Interviewer: How does an antibody grip a helical surface where greasy leucine, methionine and phenylalanine side chains lie among amides and charges? That is the problem at this site on the cell division protein ZapA from Thiomicrorhabdus.

The target sequence is: MLTLTLMDSTFEFDCEDHEREKLIEAATMLEDKLEQLPTMKDKNKVLMTALNICFDYLTLKEDTLAYTERLEGQIQQMMTQVASESEKDSA

The starting antibody Fv is: VH: EVQLVQSGAEVKKPGSSVKVSCKASGGTFKDQLYSWVRQAPGQGLEWMGVIFPVFEYTNYAQKFQGRVTITADESTSTAYMELSSLRSEDTAVYYCARLRSPMPTRLGVEYWGQGTLVTVSS VL: NFMLTQPHSVSESPGKTVTISCTRSSGSIDLRNVQWYQQRPGSAPTTVIYDGNKRPSGVPDRFSGSIDSSSNSASLTISGLKTEDEADYYCQSVDESKHTMVFGGGTKLTVL

The two are predicted to dock like this:
Amino acid sequence: MLTLTLMDSTFEFDCEDHEREKLIEAATMLEDKLEQLPTMKDKNKVLMTALNICFDYLTLKEDTLAYTERLEGQIQQMMTQVASESEKDSA
Amino acid sequence: EVQLVQSGAEVKKPGSSVKVSCKASGGTFKDQLYSWVRQAPGQGLEWMGVIFPVFEYTNYAQKFQGRVTITADESTSTAYMELSSLRSEDTAVYYCARLRSPMPTRLGVEYWGQGTLVTVSS
Amino acid sequence: NFMLTQPHSVSESPGKTVTISCTRSSGSIDLRNVQWYQQRPGSAPTTVIYDGNKRPSGVPDRFSGSIDSSSNSASLTISGLKTEDEADYYCQSVDESKHTMVFGGGTKLTVL
């Protein structure tokens, strides 16, 4: 049994042990983001927060893909250098 | 092209209030962030606050909390900044600004208004 | 809150290159949240660099921006200086936890 409070609403969940900590972390993150906003209509507060979370997720996805592509390029350069050095050594 | 046209210069007495308007044209209004930035004579740029009309969201710099009110009228595509309890140090040019991103964590300015001089003198 | 520190003034001759620094006092500087504004005397500011190194349409490619993580700073570089580049230049960033703008103190560029 996991109990979470979001925007003064209390929820009780039956969840697997391996999901419990992640659900607590997700609820904490959501509450922190909601509390960063001033008093607003509940619908607008939730929608604005959800949009911000989705935008940040997509930004992180883009950054991770760019980082992965840069690492792949560096590995390819290193493999090219190793091939060149092997050719020199066997000559 | 987006244009931001501000109301004219004002002369105010200490203790009074001023309300500056900023009419946006050349795009949609309510789905953009609008900010107010002021500049005292010979000084740098100072952020005052921001509004996101579609979400009825406002956020103010701590220095102005309690004295500034930023509003928007979607029917006229106009943002407003009202500063109360004016003091001589509030003499400045007040700029409205349309932000590049709809994200309140990415507060870069894309378009600046022409500025409105507010002079506070006794 | 953090501060953004810029040199008060810089000067250089026409045709040369100048670099204006912007140092963040605490927390890491973020490429996506650095802007540079140009303000000519008597005029409203205009954006010359956004997201650390991008130019709005109409801004010449002799304006460039960069980040140096080791010094926690951003830089605006103007090459091929022209007399019309004489202006005040402001860097700006965001306090992401408070959703607030932070401006540097400004740099007066003189082209002599």

Designer: It has to cover the nonpolar surface while giving polar groups suitable partners. Every structure and binding effect here comes from computation, not measurement. Numbering runs sequentially along each chain, without an antibody scheme.

At the start, heavy Phe55 and Tyr57 in CDR-H2 gather around target Met48, and heavy Glu56 pairs with target Lys41. In CDR-H3, heavy Met103 and Pro104 lie along the helix bearing that methionine. Light Arg32 reaches target Thr59 and Asp63, and light His99 meets target Gln36.

Interviewer: What happens with aspartate in place of heavy Glu56 and phenylalanine in place of heavy Met103?

Designer: The modelled interaction gets weaker, so the starting design stays. Glu56 forms a salt bridge with target Lys41, and Met103 rests against target Asn52 and Phe55. A shorter acid and a rigid ring may fit less well, but the variant's placement is too uncertain to tell.

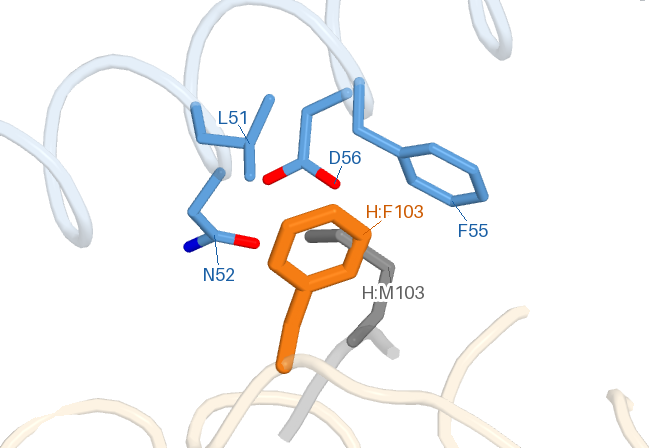
Phenylalanine (orange) in place of heavy Met103 (gray), with target Leu51, Asn52, Phe55 and Asp56 in blue. The close-ups each come from a single predicted structure, whose polar contacts are dashed; the text follows the consensus of the predictions, so the two can differ.

Interviewer: And leucine in place of heavy Phe52, with isoleucine in place of heavy Thr58?

Designer: This step is predicted to boost binding, and both substitutions enter the incumbent, the best design so far. Before and after, these CDR-H2 positions only graze the target, heavy 52 at Met48 and heavy 58 at Pro38. The contacts do not explain the gain.

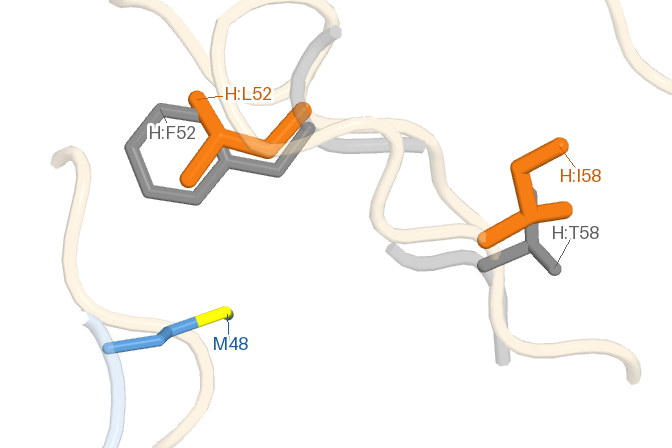
Leucine in place of heavy Phe52 and isoleucine in place of heavy Thr58, with target Met48.

Interviewer: What about leucine in place of heavy Pro104 and arginine in place of light Ser97?

Designer: The modelled interaction gets stronger, and both are carried forward. Leucine keeps proline's packing against target Met48 and Asn52 and adds a backbone hydrogen bond to Asn52, plausibly because it has the backbone NH that proline lacks. In CDR-L3, arginine trades serine's faint contact with target Gln36 for a salt bridge to target Asp32. Either could contribute.

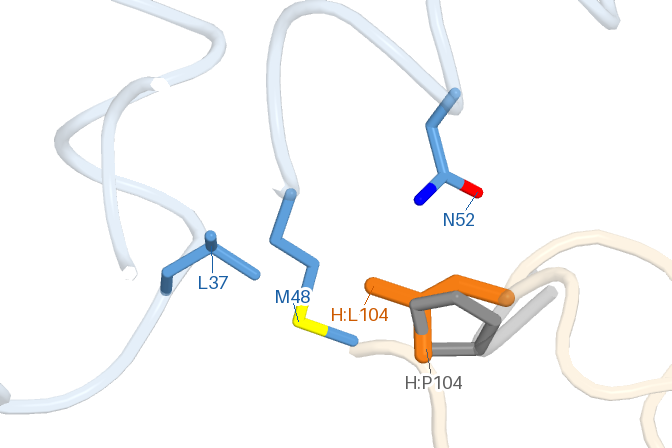
Leucine in place of heavy Pro104, beside target Leu37, Met48 and Asn52.

Interviewer: How does leucine in place of heavy Arg100 fare with asparagine in place of light His99?

Designer: The pair is predicted to diminish binding sharply and is dropped. Heavy 100, in CDR-H3, has no lasting target contact either way. Light His99 hydrogen-bonds to target Gln36, which asparagine hardly reaches, and the bridge from light Arg97 to target Asp32 also disappears. That suggests a disturbed CDR-L3.

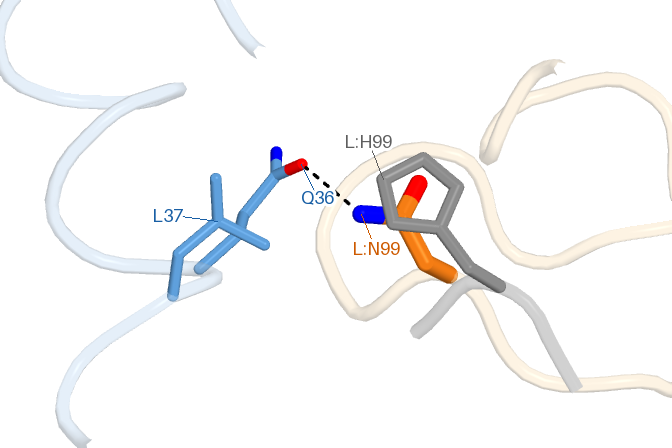
Asparagine in place of light His99, near target Gln36 and Leu37.

Interviewer: Serine in place of heavy Phe55, and asparagine in place of heavy Arg106?

Designer: The modelled interaction gets much weaker. In the incumbent, heavy Phe55 nestles against target Asn44, Met48 and Leu51, with a backbone hydrogen bond to Asn44, while Arg106 in CDR-H3 leans on the target's own Phe55. The variant has no reliable placement, but serine presumably leaves much of the ring's patch uncovered.

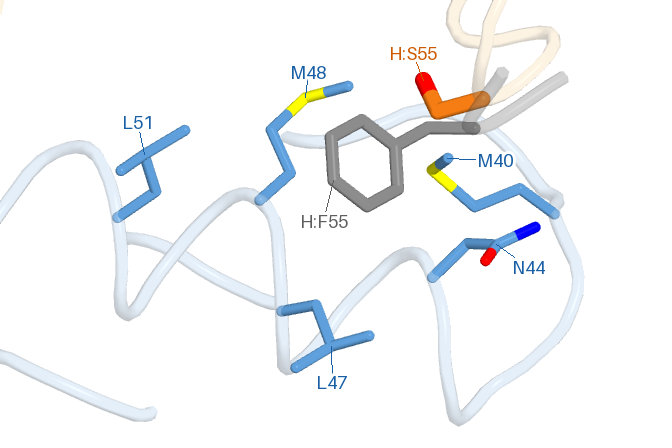
Serine in place of heavy Phe55, with target Asn44, Leu47, Met48 and Leu51.

Interviewer: What follows from arginine in place of heavy Tyr57 and glutamine in place of heavy Thr105?

Designer: Predicted binding diminishes greatly. Tyr57 covers target Pro38, Met40 and Met48, whereas Thr105 in CDR-H3 just brushes target Asn52 and Asp56. A charge on the tyrosine's nonpolar patch is a plausible cause, though the new geometry is uncertain and glutamine may share the blame.

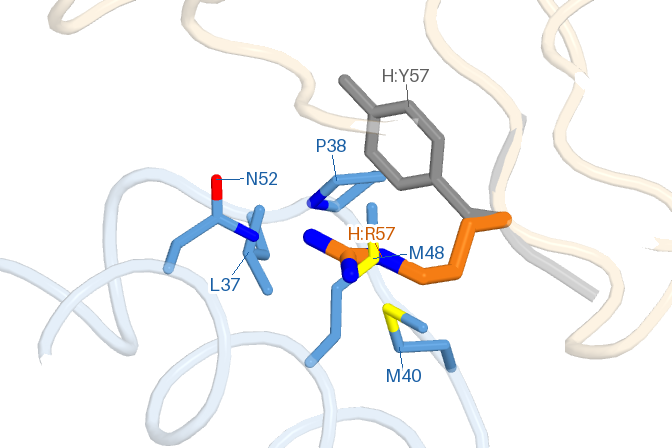
Arginine in place of heavy Tyr57, laid onto the earlier design's pose beside target Pro38, Met40 and Met48.

Interviewer: Suppose there is serine in place of both heavy Arg106 and light Arg97?

Designer: The modelled interaction is about as strong as before, and the incumbent stays. Heavy 106 lets go of target Phe55 and light 97 loses its bridge to target Asp32, while heavy Leu52 settles against target Met48. Both arginines may be dispensable, or the new packing may compensate.

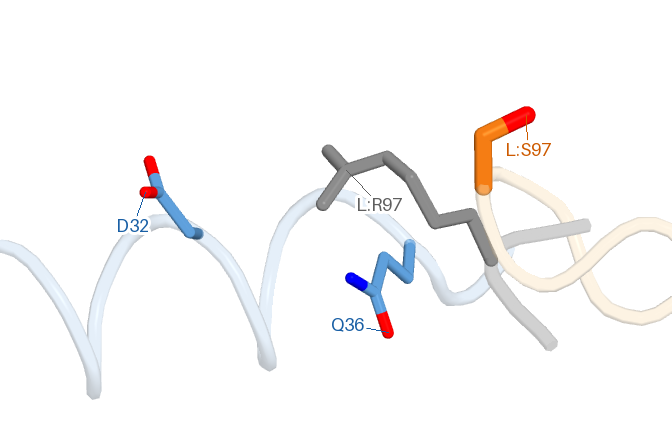
Serine in place of light Arg97, with target Asp32 and Gln36.

Interviewer: And tyrosine in place of both heavy Phe55 and heavy Ile58?

Designer: That is predicted to diminish binding severely. Phe55 sits against target Met48 and Leu51, where an added hydroxyl might be buried without a partner. Ile58 only skims target Pro38, but a large ring there could crowd the loop. Without a dependable bound structure, both ideas remain guesses.

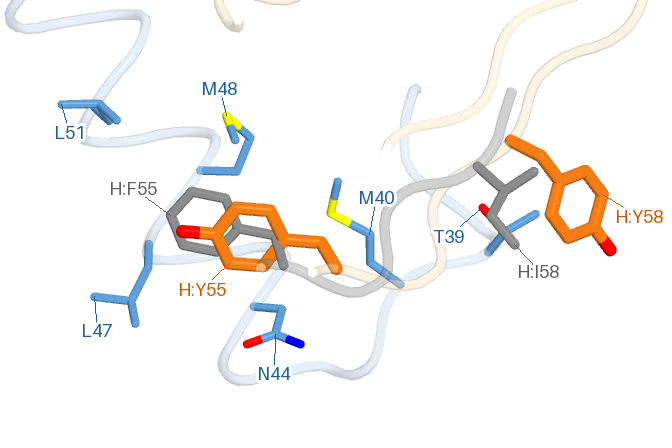
Tyrosine in place of heavy Phe55 and Ile58, near target Met40, Asn44, Met48 and Leu51.

Interviewer: What of tryptophan in place of heavy Glu56, with leucine in place of heavy Met103?

Designer: A far weaker modelled interaction results, with no trustworthy new contacts. Tryptophan cannot replace the salt bridge to target Lys41. Leucine is hydrophobic like methionine, but its branched shape may fit less easily along target Leu51, Asn52 and Phe55. This step cannot separate the two effects.

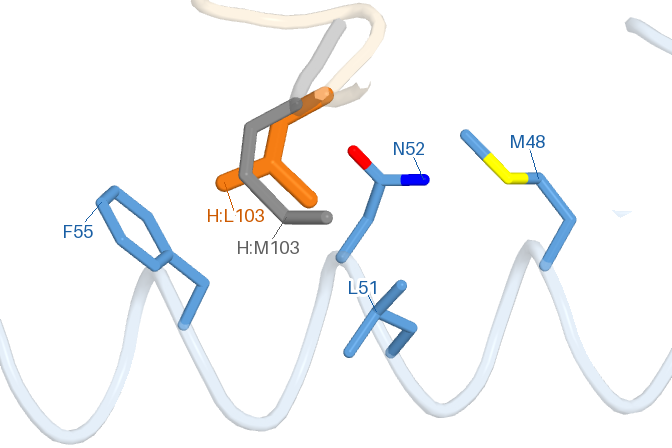
Leucine in place of heavy Met103, with target Met48, Leu51, Asn52 and Phe55.

Interviewer: Methionine in place of heavy Phe55, and tyrosine in place of heavy Glu56?

Designer: Binding is predicted to diminish steeply. These substitutions remove both the ring lying on target Asn44, Met48 and Leu51 and the charge facing target Lys41. Where the variant sits is unclear, but keeping heavy 55 hydrophobic is apparently not enough in this pairing.

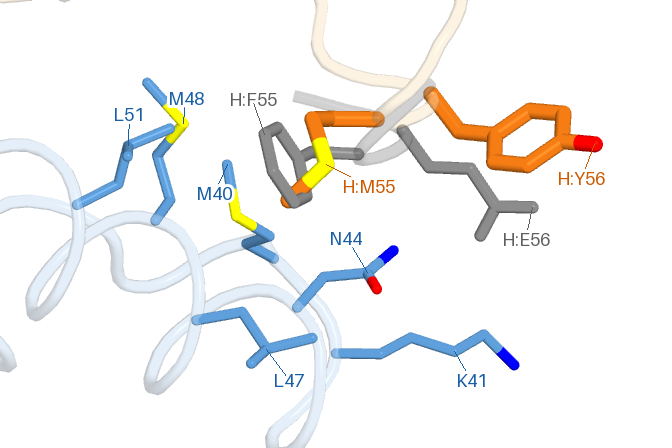
Methionine in place of heavy Phe55 and tyrosine in place of heavy Glu56, with target Lys41, Asn44, Met48 and Leu51.

Interviewer: How about lysine in place of heavy Met103 and aspartate in place of heavy Leu104?

Designer: The modelled interaction becomes much weaker. Lysine keeps contact with target Phe55 but gives up Leu51 and Asn52. Aspartate loses leucine's packing on target Met48 and Asn52, along with the backbone hydrogen bond. The light chain suffers too: Arg32 leaves target Thr59 and Asp63, and Arg97 leaves target Asp32. Charges are probably costly to bury on this largely nonpolar stretch.

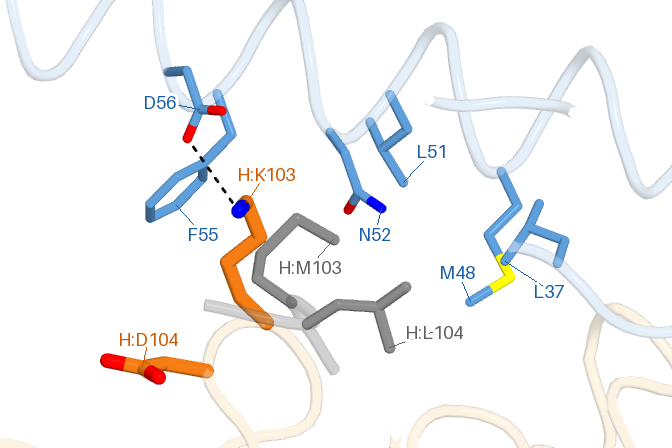
Lysine in place of heavy Met103 and aspartate in place of heavy Leu104, with target Met48, Leu51, Asn52 and Phe55.

Interviewer: Take leucine in place of heavy Arg100, serine in place of heavy Thr105 and leucine in place of light Lys98. What then?

Designer: Predicted binding is essentially unchanged, so none is kept. Serine hydrogen-bonds to target Asp56, which threonine only brushes, and the other two positions make no steady target contact before or after. Since heavy Leu100 is tolerated here, the light His99 substitution looks the likelier cause of their earlier joint loss.

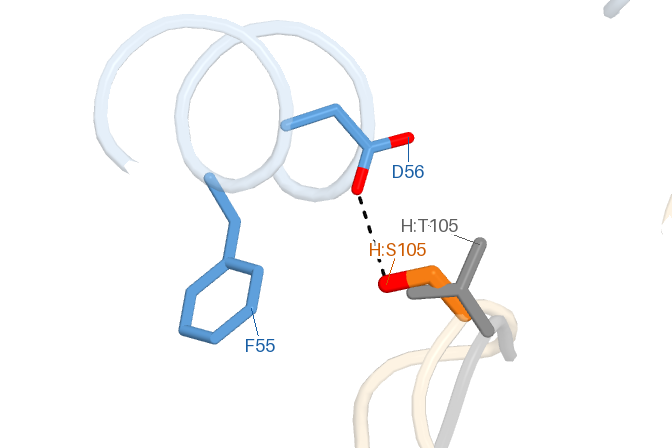
Serine in place of heavy Thr105, beside target Phe55 and Asp56.

Interviewer: And methionine in place of heavy Leu33, serine in place of heavy Thr105 and isoleucine in place of light Val94?

Designer: Together they are predicted to boost binding, and all three join the incumbent. Serine again bonds to target Asp56. Met33, in CDR-H1, gains a glancing contact with target Met48, while light 94 in CDR-L3 still has no steady contact. The same serine brings no net gain in the previous step, so its companions seem to matter, perhaps through loop support.

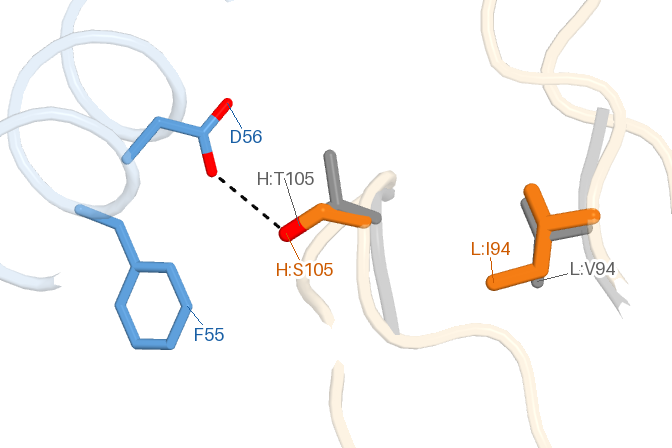
Serine in place of heavy Thr105 and isoleucine in place of light Val94, with target Phe55 and Asp56.

Interviewer: In the heavy chain, what about valine in place of Ile58, arginine in place of Met103 and isoleucine in place of Leu104?

Designer: The modelled interaction gets weaker, and the incumbent holds. Arginine stays on target Phe55 and hydrogen-bonds to Thr59, but abandons Leu51 and Asn52. Ile104 retains its contacts with target Asn52 yet loses Met48. Heavy Ser105 and Arg106 also lose their partners, while heavy 58 remains marginal. The new bond apparently cannot repay these losses.

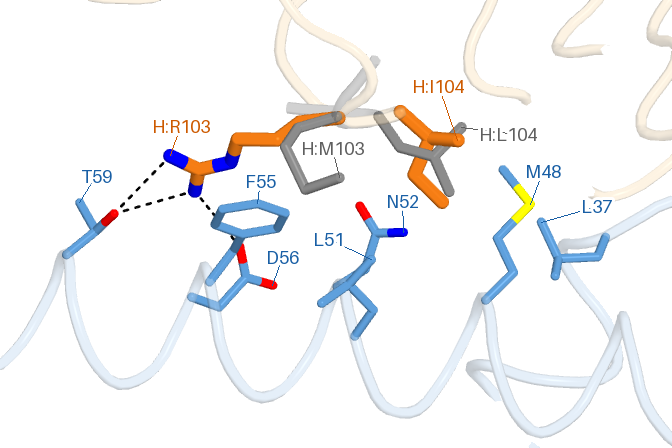
Arginine in place of heavy Met103 and isoleucine in place of heavy Leu104, with target Met48, Asn52, Phe55 and Thr59.

Interviewer: Glutamine in place of heavy Phe55, with valine in place of heavy Leu104?

Designer: This is predicted to diminish binding greatly. The incumbent's ring now touches target Leu47 as well as Asn44, Met48 and Leu51. Polar glutamine probably suits that patch poorly, and valine may fall short of target Met48, although the variant cannot be positioned with confidence.

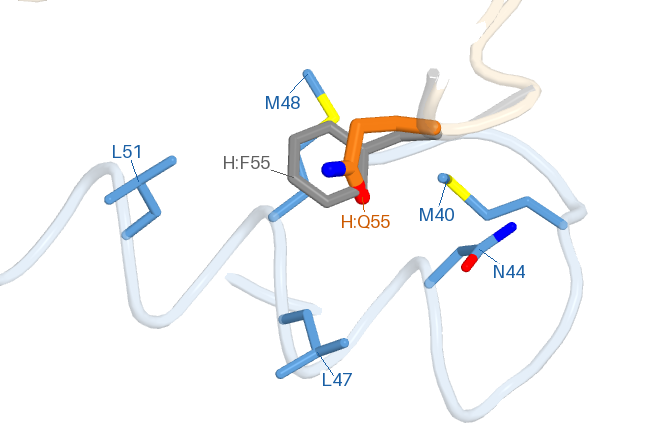
Glutamine in place of heavy Phe55, laid onto the earlier design's pose near target Asn44, Leu47, Met48 and Leu51.

Interviewer: What comes of glutamate in place of heavy Phe55, glutamine in place of heavy Glu56 and tyrosine in place of light Arg97?

Designer: The modelled interaction gets far weaker, and the bound arrangement is unresolved. An acid replaces the ring on the hydrophobic patch, while the charges that pair with target Lys41 and Asp32 both vanish. Any of these could contribute.

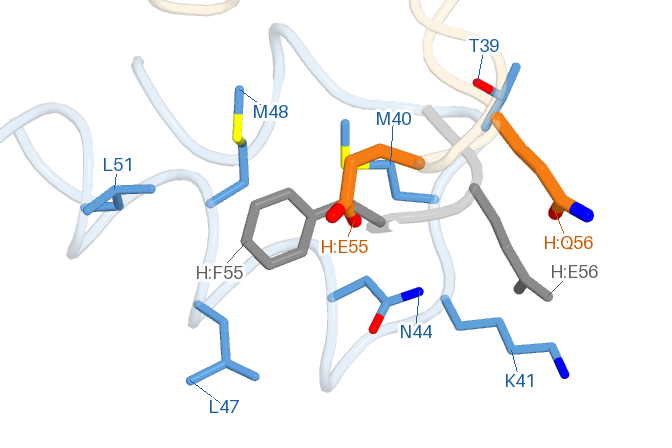
Glutamate in place of heavy Phe55 and glutamine in place of heavy Glu56, with target Lys41, Asn44, Leu47 and Met48.

Interviewer: And histidine in place of heavy Met103, with valine in place of light His99?

Designer: Predicted binding diminishes sharply. His103 hydrogen-bonds to target Asp56 and to both the side chain and backbone of Asn52, and it still lies against Asn52 and Phe55, though no longer Leu51. Heavy Leu52 and Leu104 gain packing on target Met48 and Leu37, respectively. However, valine cannot keep the hydrogen bond to target Gln36, and heavy Ser105, heavy Arg106 and light Arg97 all lose their interactions. The new contacts seem worth less than those displaced.

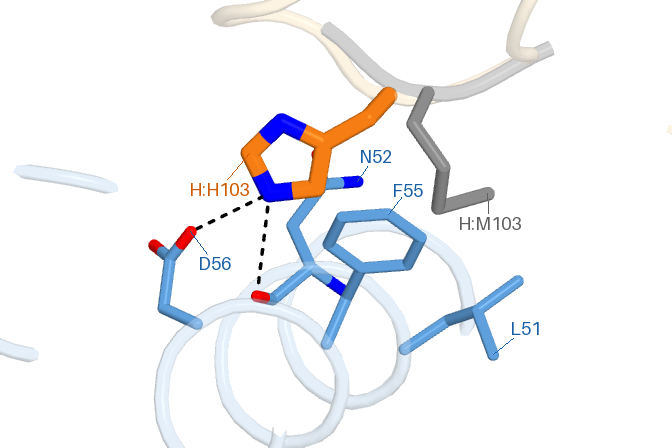
Histidine in place of heavy Met103, with target Leu51, Asn52, Phe55 and Asp56.

Interviewer: What about aspartate in place of heavy Phe55, asparagine in place of heavy Met103 and valine in place of heavy Arg106?

Designer: The modelled interaction is much weaker, so the incumbent stays. The original side chains together cover the target helix from Asn44 to Phe55. No reliable arrangement emerges for the variant, but small polar groups at heavy 55 and 103 would be expected to leave much of that surface bare.

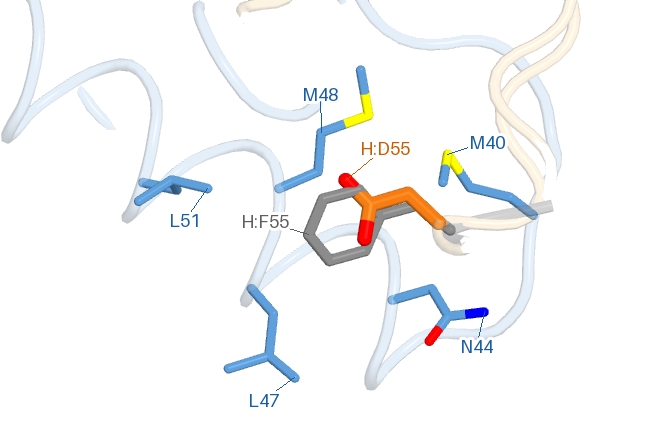
Aspartate in place of heavy Phe55, laid onto the earlier design's pose beside target Asn44, Leu47, Met48 and Leu51.

Interviewer: Which design comes out best overall?

Designer: The one carrying heavy Met33, Leu52, Ile58, Leu104 and Ser105 with light Ile94 and Arg97. Its modelled interaction is far stronger than the starting design's, and its interface is predicted with confidence.

Its sequence is: VH: EVQLVQSGAEVKKPGSSVKVSCKASGGTFKDQMYSWVRQAPGQGLEWMGVILPVFEYINYAQKFQGRVTITADESTSTAYMELSSLRSEDTAVYYCARLRSPMLSRLGVEYWGQGTLVTVSS VL: NFMLTQPHSVSESPGKTVTISCTRSSGSIDLRNVQWYQQRPGSAPTTVIYDGNKRPSGVPDRFSGSIDSSSNSASLTISGLKTEDEADYYCQSIDERKHTMVFGGGTKLTVL

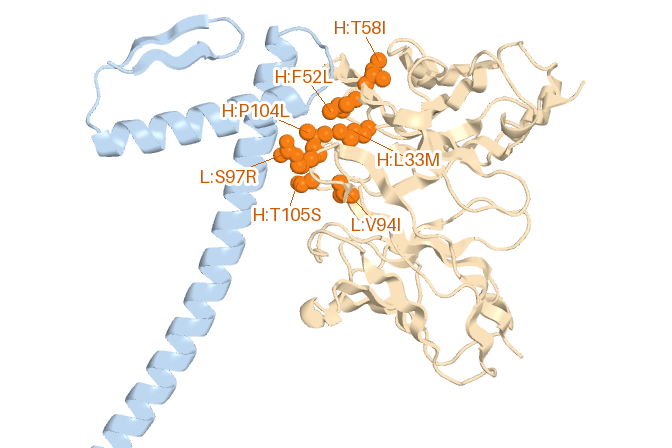
The whole final complex, with the target pale blue, the binder pale orange and side chains that differ from the start as orange spheres.

Interviewer: So what does this target want from a binder?

Designer: The predictions favor a closely fitted hydrophobic centre. That means phenylalanine at heavy 55 against target Leu47, Met48 and Leu51, and tyrosine at heavy 57 over target Leu37, Pro38, Met40 and Met48. It also means flexible methionine at heavy 103 along target Leu51, Asn52 and Phe55, and leucine at heavy 104, reaching target Met48 while its backbone bonds to Asn52.

Around that centre they favor polar partners: heavy Glu56 for target Lys41, light His99 for target Gln36, heavy Ser105 for target Asp56 and light Arg32 for target Asp63. Heavy Arg106 and light Arg97 appear more negotiable.

They disfavor charged or polar replacements in the centre, and even similar side chains there appear only in variants with weaker predicted binding than their incumbent. Because substitutions always come in groups, these preferences are inferences, but the pattern argues against trading central packing for extra hydrogen bonds.